# Mutating a minibinder against a Lactococcus GNAT family acetyltransferase

Target, a Lactococcus GNAT family acetyltransferase (possibly one domain of it): MKERGAMKTELRLAKDTDLDTVISIIEDARHFLAISGSDQWQHSPYPARSDLAQDIFLGFGHLFIVDHQIAGYVALISGENPYYDKLSHGKWLESETGEIIEIGRMALLSDYRGRGLSKAFYQSIFTLAFRKNYKDLRLWTHPKNSVQQHLFLREGFKKVGILDFEGERWAYQKLL

Starting minibinder: MTKEEKIAKFIAEFIAFLAEGDLEKAKEFLEEAKKILESGDVEAEIKFLKKHPAKVNYLVNLYREGKLTKEEVIKKLLE

Predicted structure:
Amino acid sequence: MKERGAMKTELRLAKDTDLDTVISIIEDARHFLAISGSDQWQHSPYPARSDLAQDIFLGFGHLFIVDHQIAGYVALISGENPYYDKLSHGKWLESETGEIIEIGRMALLSDYRGRGLSKAFYQSIFTLAFRKNYKDLRLWTHPKNSVQQHLFLREGFKKVGILDFEGERWAYQKLL
Amino acid sequence: MTKEEKIAKFIAEFIAFLAEGDLEKAKEFLEEAKKILESGDVEAEIKFLKKHPAKVNYLVNLYREGKLTKEEVIKKLLE
């Protein structure tokens, strides 16, 4: 009974008018990462306003909604990225027909952390990707980010190699 | 100049506006392009931007980082 009425989650496409909200979500996550001792997002403006505006214009930006409230943000970057040809120390898993989607700039607001919503967030992404026939999901993280690496493995991603994005990144892939 | 080269030049200019993060100026550029290009060429530009978002995203990132000139962006669009 509780599972039907406990929580409602969805992803919705971010609009131009959401840009300031998206910036606020990223700044909240940047602050959390700082107090957690992570170097992620601390040493440059990235993700900057221009990165987030680009997400929204290209149709990548999505808001994660929990019980009608904005709880987080993610960029779902569709299509083939030429950088994928530069994978080393492994290879991409073969996909028959599915199109590629890259998951990036994923953040939960402070009020929604520690409640198990990360799993619901990933499940919302997988549902949207499957519905849109994006069956090749890709993401990466820093070699030292063991928490995120563990989370990727829990969510069914496999480490497939190494990419160089201004330094080493461990690349992960999930086929739906 | 070929039609493809004209379209690639306009896409490269649009990429420069996106790299600056000025969404309003990027939209204004598309509106001004309608006055200069035939309507079919503007529609083709918009269709390319929406059909190849990962390639556009990649080129914008490289241009923003100073790793490509505008001419190199045009060359990659014609590949």

All structures and outcomes here are computed rather than measured, with each design judged at its predicted interface.

## Round 1: N57R

N57R, in binder helix 4, is predicted to improve binding greatly. Asn57 hydrogen-bonds to target Gln54 and rests against Phe60. Arg57 trades these for packing on Gln54 and a salt bridge with target Asp55, which probably helps offset the like charge of nearby target Arg105. Binder Gly21 also gains a backbone hydrogen bond to target Arg49. This design becomes the current lead.

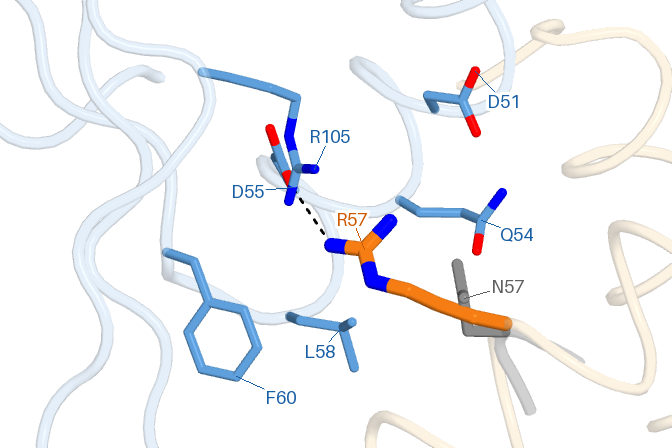
N57R near target Gln54, Asp55 and Arg105, with the old binder laid onto the new pose (old side chain gray, new orange, target blue). Here and below, any dashes link polar atoms that lie close in one sampled model; the discussion ignores those that don't recur across predictions.

## Round 2: K6E, L23I, I46M and V60K

Together, these mutations are expected to enhance affinity. In helix 4, Val60 only packs against target Gln54, whereas Lys60 also hydrogen-bonds to Ser50 and pairs with Asp51. Ile23, in helix 2, keeps the leucine's contacts with target Asp16, Leu19, Ala53 and Ile56. Met46 stays on target Phe57, and position 6 makes no steady contact. Binder Arg57 loses its Asp55 salt bridge, while Lys51 gains one with target Glu80. Lys60 is a plausible contributor, but its effect is not isolated. All four are carried forward.

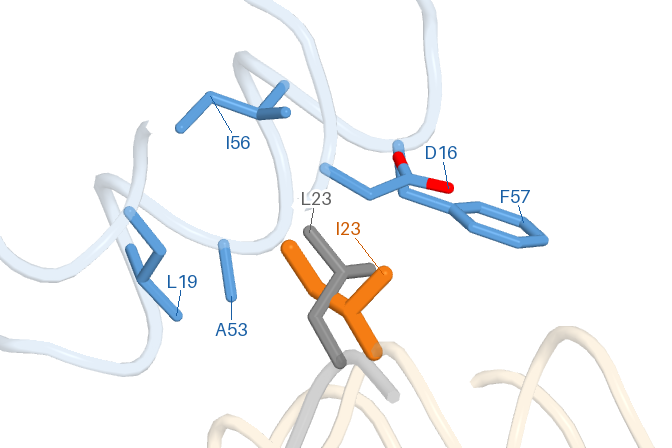
L23I among target Asp16, Leu19, Ala53, Ile56 and Phe57.

## Round 3: L18F

L18F scores far below the current lead. Leu18, in helix 1, lies against target Gln54 and Phe57, while the phenylalanine meets Ala53 and Gln54 and misses Phe57. The bond from binder Gly21 to target Arg49 also goes, suggesting that the rigid ring fits poorly and disturbs its neighbors. Leu18 stays.

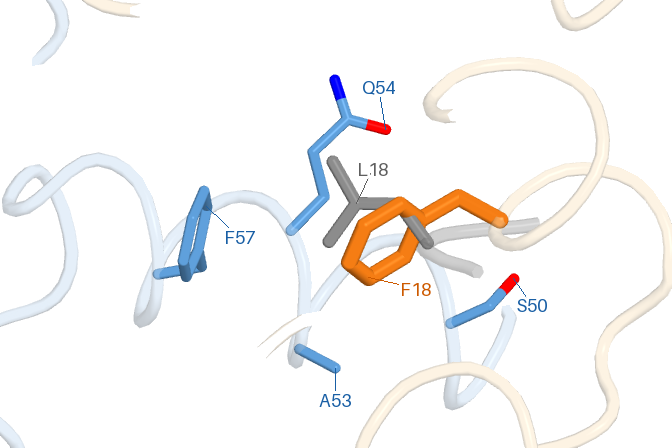
L18F beside target Ala53, Gln54 and Phe57.

## Round 4: E20I, K51P, H52Y and V56I

This set is predicted to be very harmful and is dropped. Lys51, in helix 3, holds target Glu80 through both a salt bridge and a backbone hydrogen bond. Proline, lacking a charge and an amide hydrogen, keeps neither. Ile20 and Tyr52 lose their predecessors' faint contacts, and position 56 moves from target Gln54 to Leu58 as the binder shifts. The proline is a reasonable suspect, though the others may share the blame.

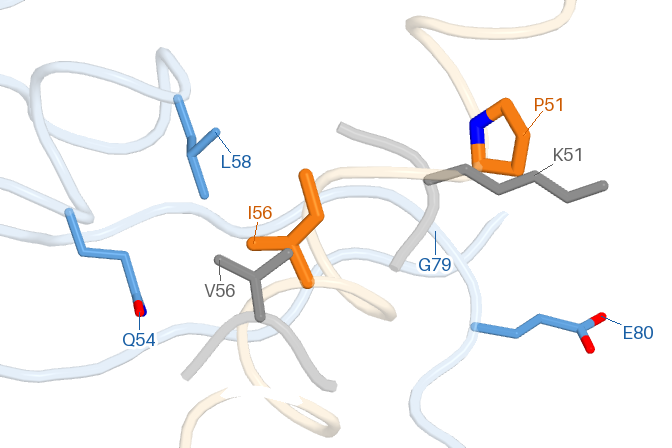
K51P and V56I near target Gln54, Leu58, Gly79 and Glu80.

## Round 5: I23Q

I23Q is expected to reduce affinity sharply. Ile23 covers a largely nonpolar patch including target Leu19, Ala53 and Ile56, and with glutamine the binder cannot be placed reliably. A polar amide is probably costly to bury there, so the current lead keeps isoleucine.

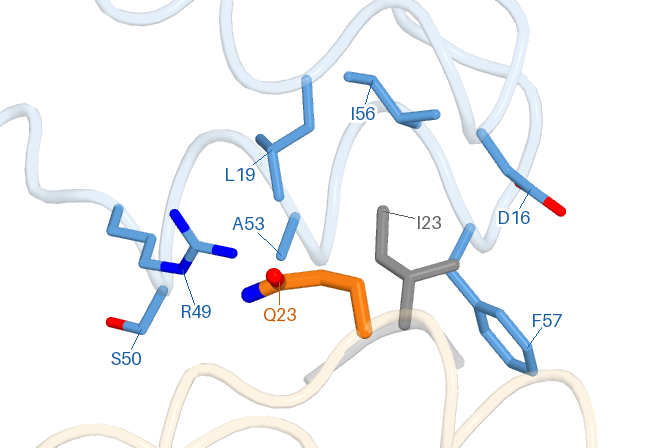
I23Q near target Leu19, Ala53 and Ile56, with the variant laid onto the earlier design's pose.

## Round 6: L49I

Despite its conservative chemistry, L49I is predicted to impair binding severely. Both residues touch target Leu58 from helix 3. However, binder Leu18 and Ala26 lose target Phe57, while Leu30 picks it up. Isoleucine branches closer to the backbone, which may alter how the binder's helices sit together. Leucine is retained.

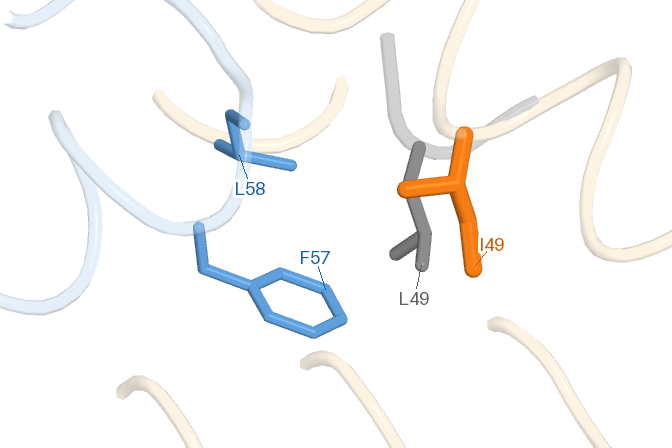
L49I beside target Phe57 and Leu58.

## Round 7: I23M, K51F, N61Y and R64I

The combination scores far below the current lead. In a shifted pose, Met23 leaves the patch around target Leu19 and Ile56 for Arg49, Ser50, Ala53 and Phe57. Phe51 gives up the lysine's hold on target Glu80, and Ile64 loses the arginine's hydrogen bond to target Ser50. Tyr61 turns a marginal contact with target Asp51 into a hydrogen bond, apparently too little compensation. No single cause can be separated, and none is kept.

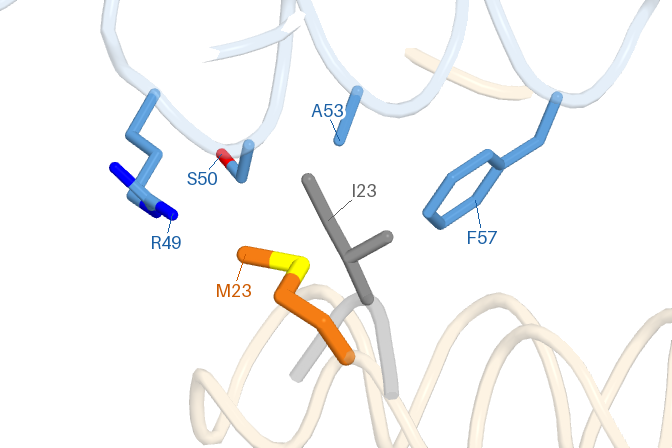
I23M near target Arg49, Ser50, Ala53 and Phe57, with the old binder laid onto the new pose.

## Round 8: L18N, G21Q, K27Y and P53K

A large loss of affinity is expected from these four, and the current lead stands. No dependable pose emerges, so only the old contacts offer clues. Leu18 and Lys27 both touch target Phe57, and Lys27 also pairs with Asp16. Gly21 bonds to target Arg49 from a loop, and Pro53 nestles against target Phe60, Ile77 and Gly79. Changing the size or polarity of so many contact residues may remove several anchors at once.

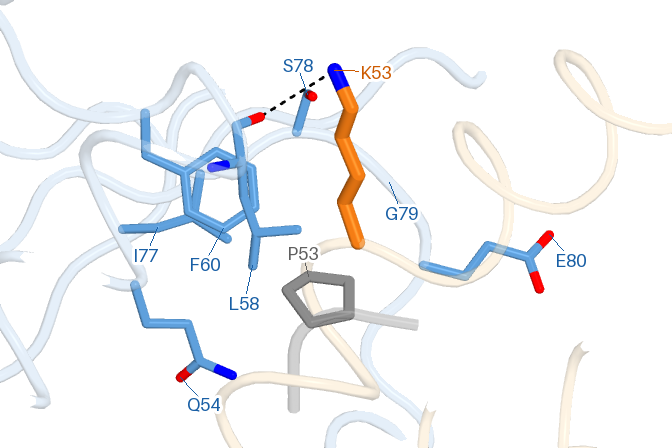
P53K near target Gln54, Phe60, Ile77 and Gly79.

## Round 9: F14Q

F14Q is predicted to be strongly harmful. Phe14, in helix 1, packs against target Phe57, which the glutamine only grazes. The binder shifts, and its Ile23 loses target Asp16 and Leu19. The aromatic ring likely helps seat the binder and may support its core, so it stays.

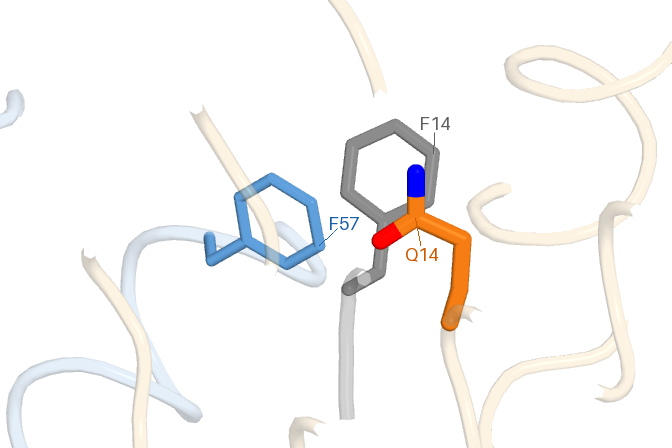
F14Q beside target Phe57.

## Round 10: A26L

A26L is predicted to be harmless, scoring about level with the current lead. Both residues touch target Phe57 from helix 2. With leucine, binder Ile23 and Leu30 gain contact with that ring while Phe14 and Leu18 lose it. The extra bulk seems to redistribute packing without improving it, and alanine remains.

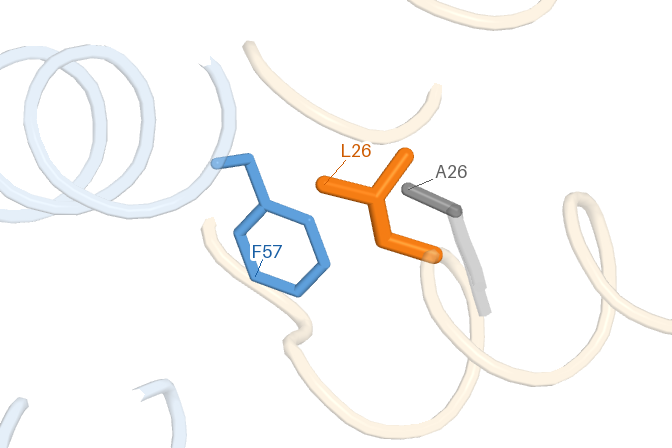
A26L beside target Phe57.

## Round 11: E20Q, K50I, A54K and V56F

These mutations score below the current lead and are set aside. In helix 4, Lys54 keeps the alanine's contact with target Asn81 and adds Pro82 and a salt bridge with Glu102. Phe56 extends from target Gln54 to Leu58. Position 50 still touches target Leu58, and position 20 still only brushes Arg49. Meanwhile, binder Ala26 loses target Phe57 and Pro53 loses Ile77. Those losses may outweigh the gains, but the contacts do not settle it.

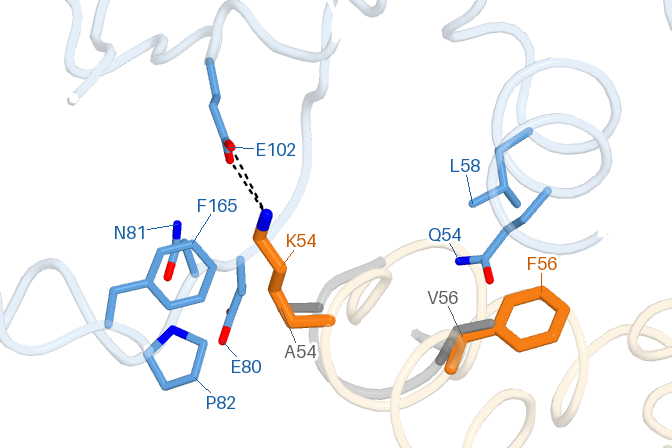
A54K and V56F near target Gln54, Leu58, Asn81, Pro82 and Glu102.

## Round 12: L18R

L18R is predicted to impair binding heavily and is discarded. Leucine's packing against target Gln54 and Phe57 gives way to a complex too uncertain to interpret. Since phenylalanine also fares poorly, the site appears to need a moderately sized aliphatic side chain, with hydrophobicity alone being insufficient.

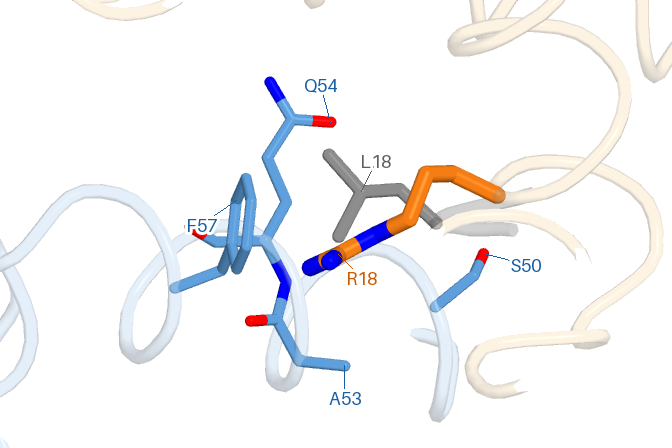
L18R near target Ser50, Ala53, Gln54 and Phe57.

## Round 13: E45I

E45I is expected to enhance affinity substantially. Neither residue at this helix 3 position touches the target steadily, so contacts do not explain the gain. Isoleucine might stabilize the binder beside its interface residues Met46 and Leu49, but that is conjecture. The variant becomes the current lead.

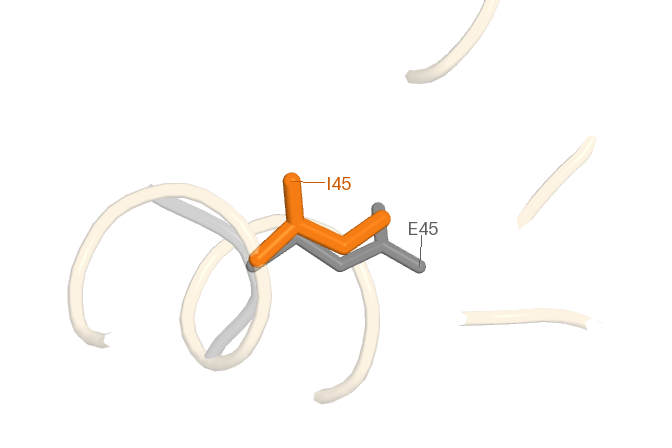
E45I, with no target residue close enough to be drawn.

## Round 14: K60W

K60W scores far below the current lead. Tryptophan preserves the hydrogen bond to target Ser50 and the packing on Ser50 and Gln54, but cannot form lysine's salt bridge with Asp51. Binder Leu18 and Pro53 also lose their contacts with target Gln54. Both lost charge and added bulk may matter, and Lys60 stays.

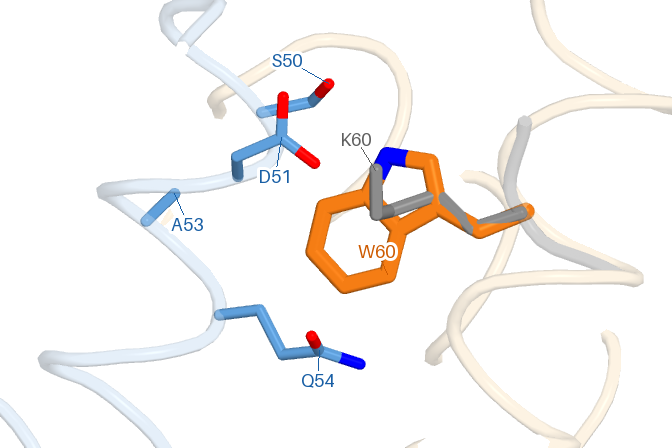
K60W near target Ser50, Asp51, Ala53 and Gln54.

## Round 15: E4K, K50Q, R57I and E71S

This group is predicted to be highly harmful and is not kept. Arg57, which pairs with target Asp51 in the current lead, becomes an isoleucine resting on Phe60 and Ile77. Gln50 loses the lysine's packing on target Leu58, while positions 4 and 71 make no steady contact either way. The binder shifts, pulling Leu18 off target Gln54 and Phe57. The result fits a preference for positive charge at binder position 57, without isolating it.

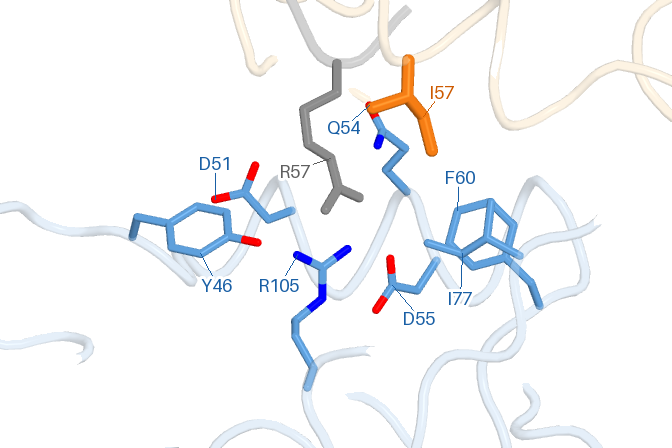
R57I near target Asp51, Asp55, Phe60, Ile77 and Arg105.

## Round 16: R64K

R64K is expected to leave affinity about unchanged. Arg64, in helix 4, now only skims target Pro45, Ala48 and Ser50. Lys64 hydrogen-bonds to Ser50, while binder Lys51 loses some packing on target Glu80. This peripheral site seems to accept either basic residue, and arginine remains.

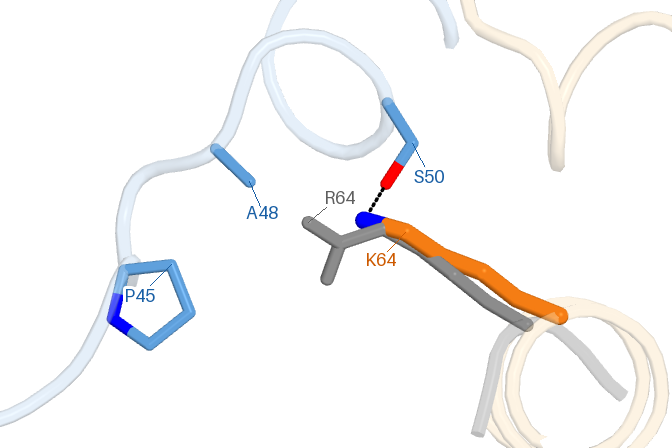
R64K near target Pro45, Ala48 and Ser50.

## The resulting design

The best design overall comes from round 13 and carries K6E, L23I, E45I, I46M, N57R and V60K. It scores far above the start, with a confidently predicted interface.

Final minibinder: MTKEEEIAKFIAEFIAFLAEGDIEKAKEFLEEAKKILESGDVEAIMKFLKKHPAKVRYLKNLYREGKLTKEEVIKKLLE

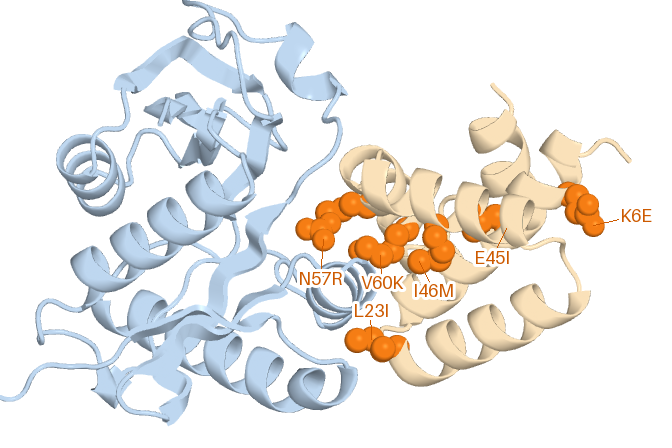
The final complex, with the target pale blue, the binder pale orange and side chains that differ from the start as orange spheres.

## What this target wants from a binder

The predictions favor nonpolar packing around target Phe57 and Leu58, supplied by binder Phe14, Leu18, Ala26, Met46 and Leu49. Binder position 23 suits isoleucine or leucine against target Leu19, Ala53 and Ile56. Binder Pro53 covers target Phe60 and Ile77, and the backbone of Gly21 bonds to target Arg49, though neither is tested alone.

Around this packing, the favored designs place basic residues opposite target acids: Arg57 and Lys60 with Asp51, Lys27 with Asp16, and Lys51 with Glu80. Single mutations support the choices at 57 and 60. Isoleucine is also favored at binder position 45, without direct contact, while 26 tolerates leucine and 64 lysine.

The predictions argue against glutamine at binder position 14 or 23, phenylalanine or arginine at 18, isoleucine at 49 and tryptophan at 60. Every variant that shifts the pose scores far lower, so new contacts look most promising when they leave the existing fit intact.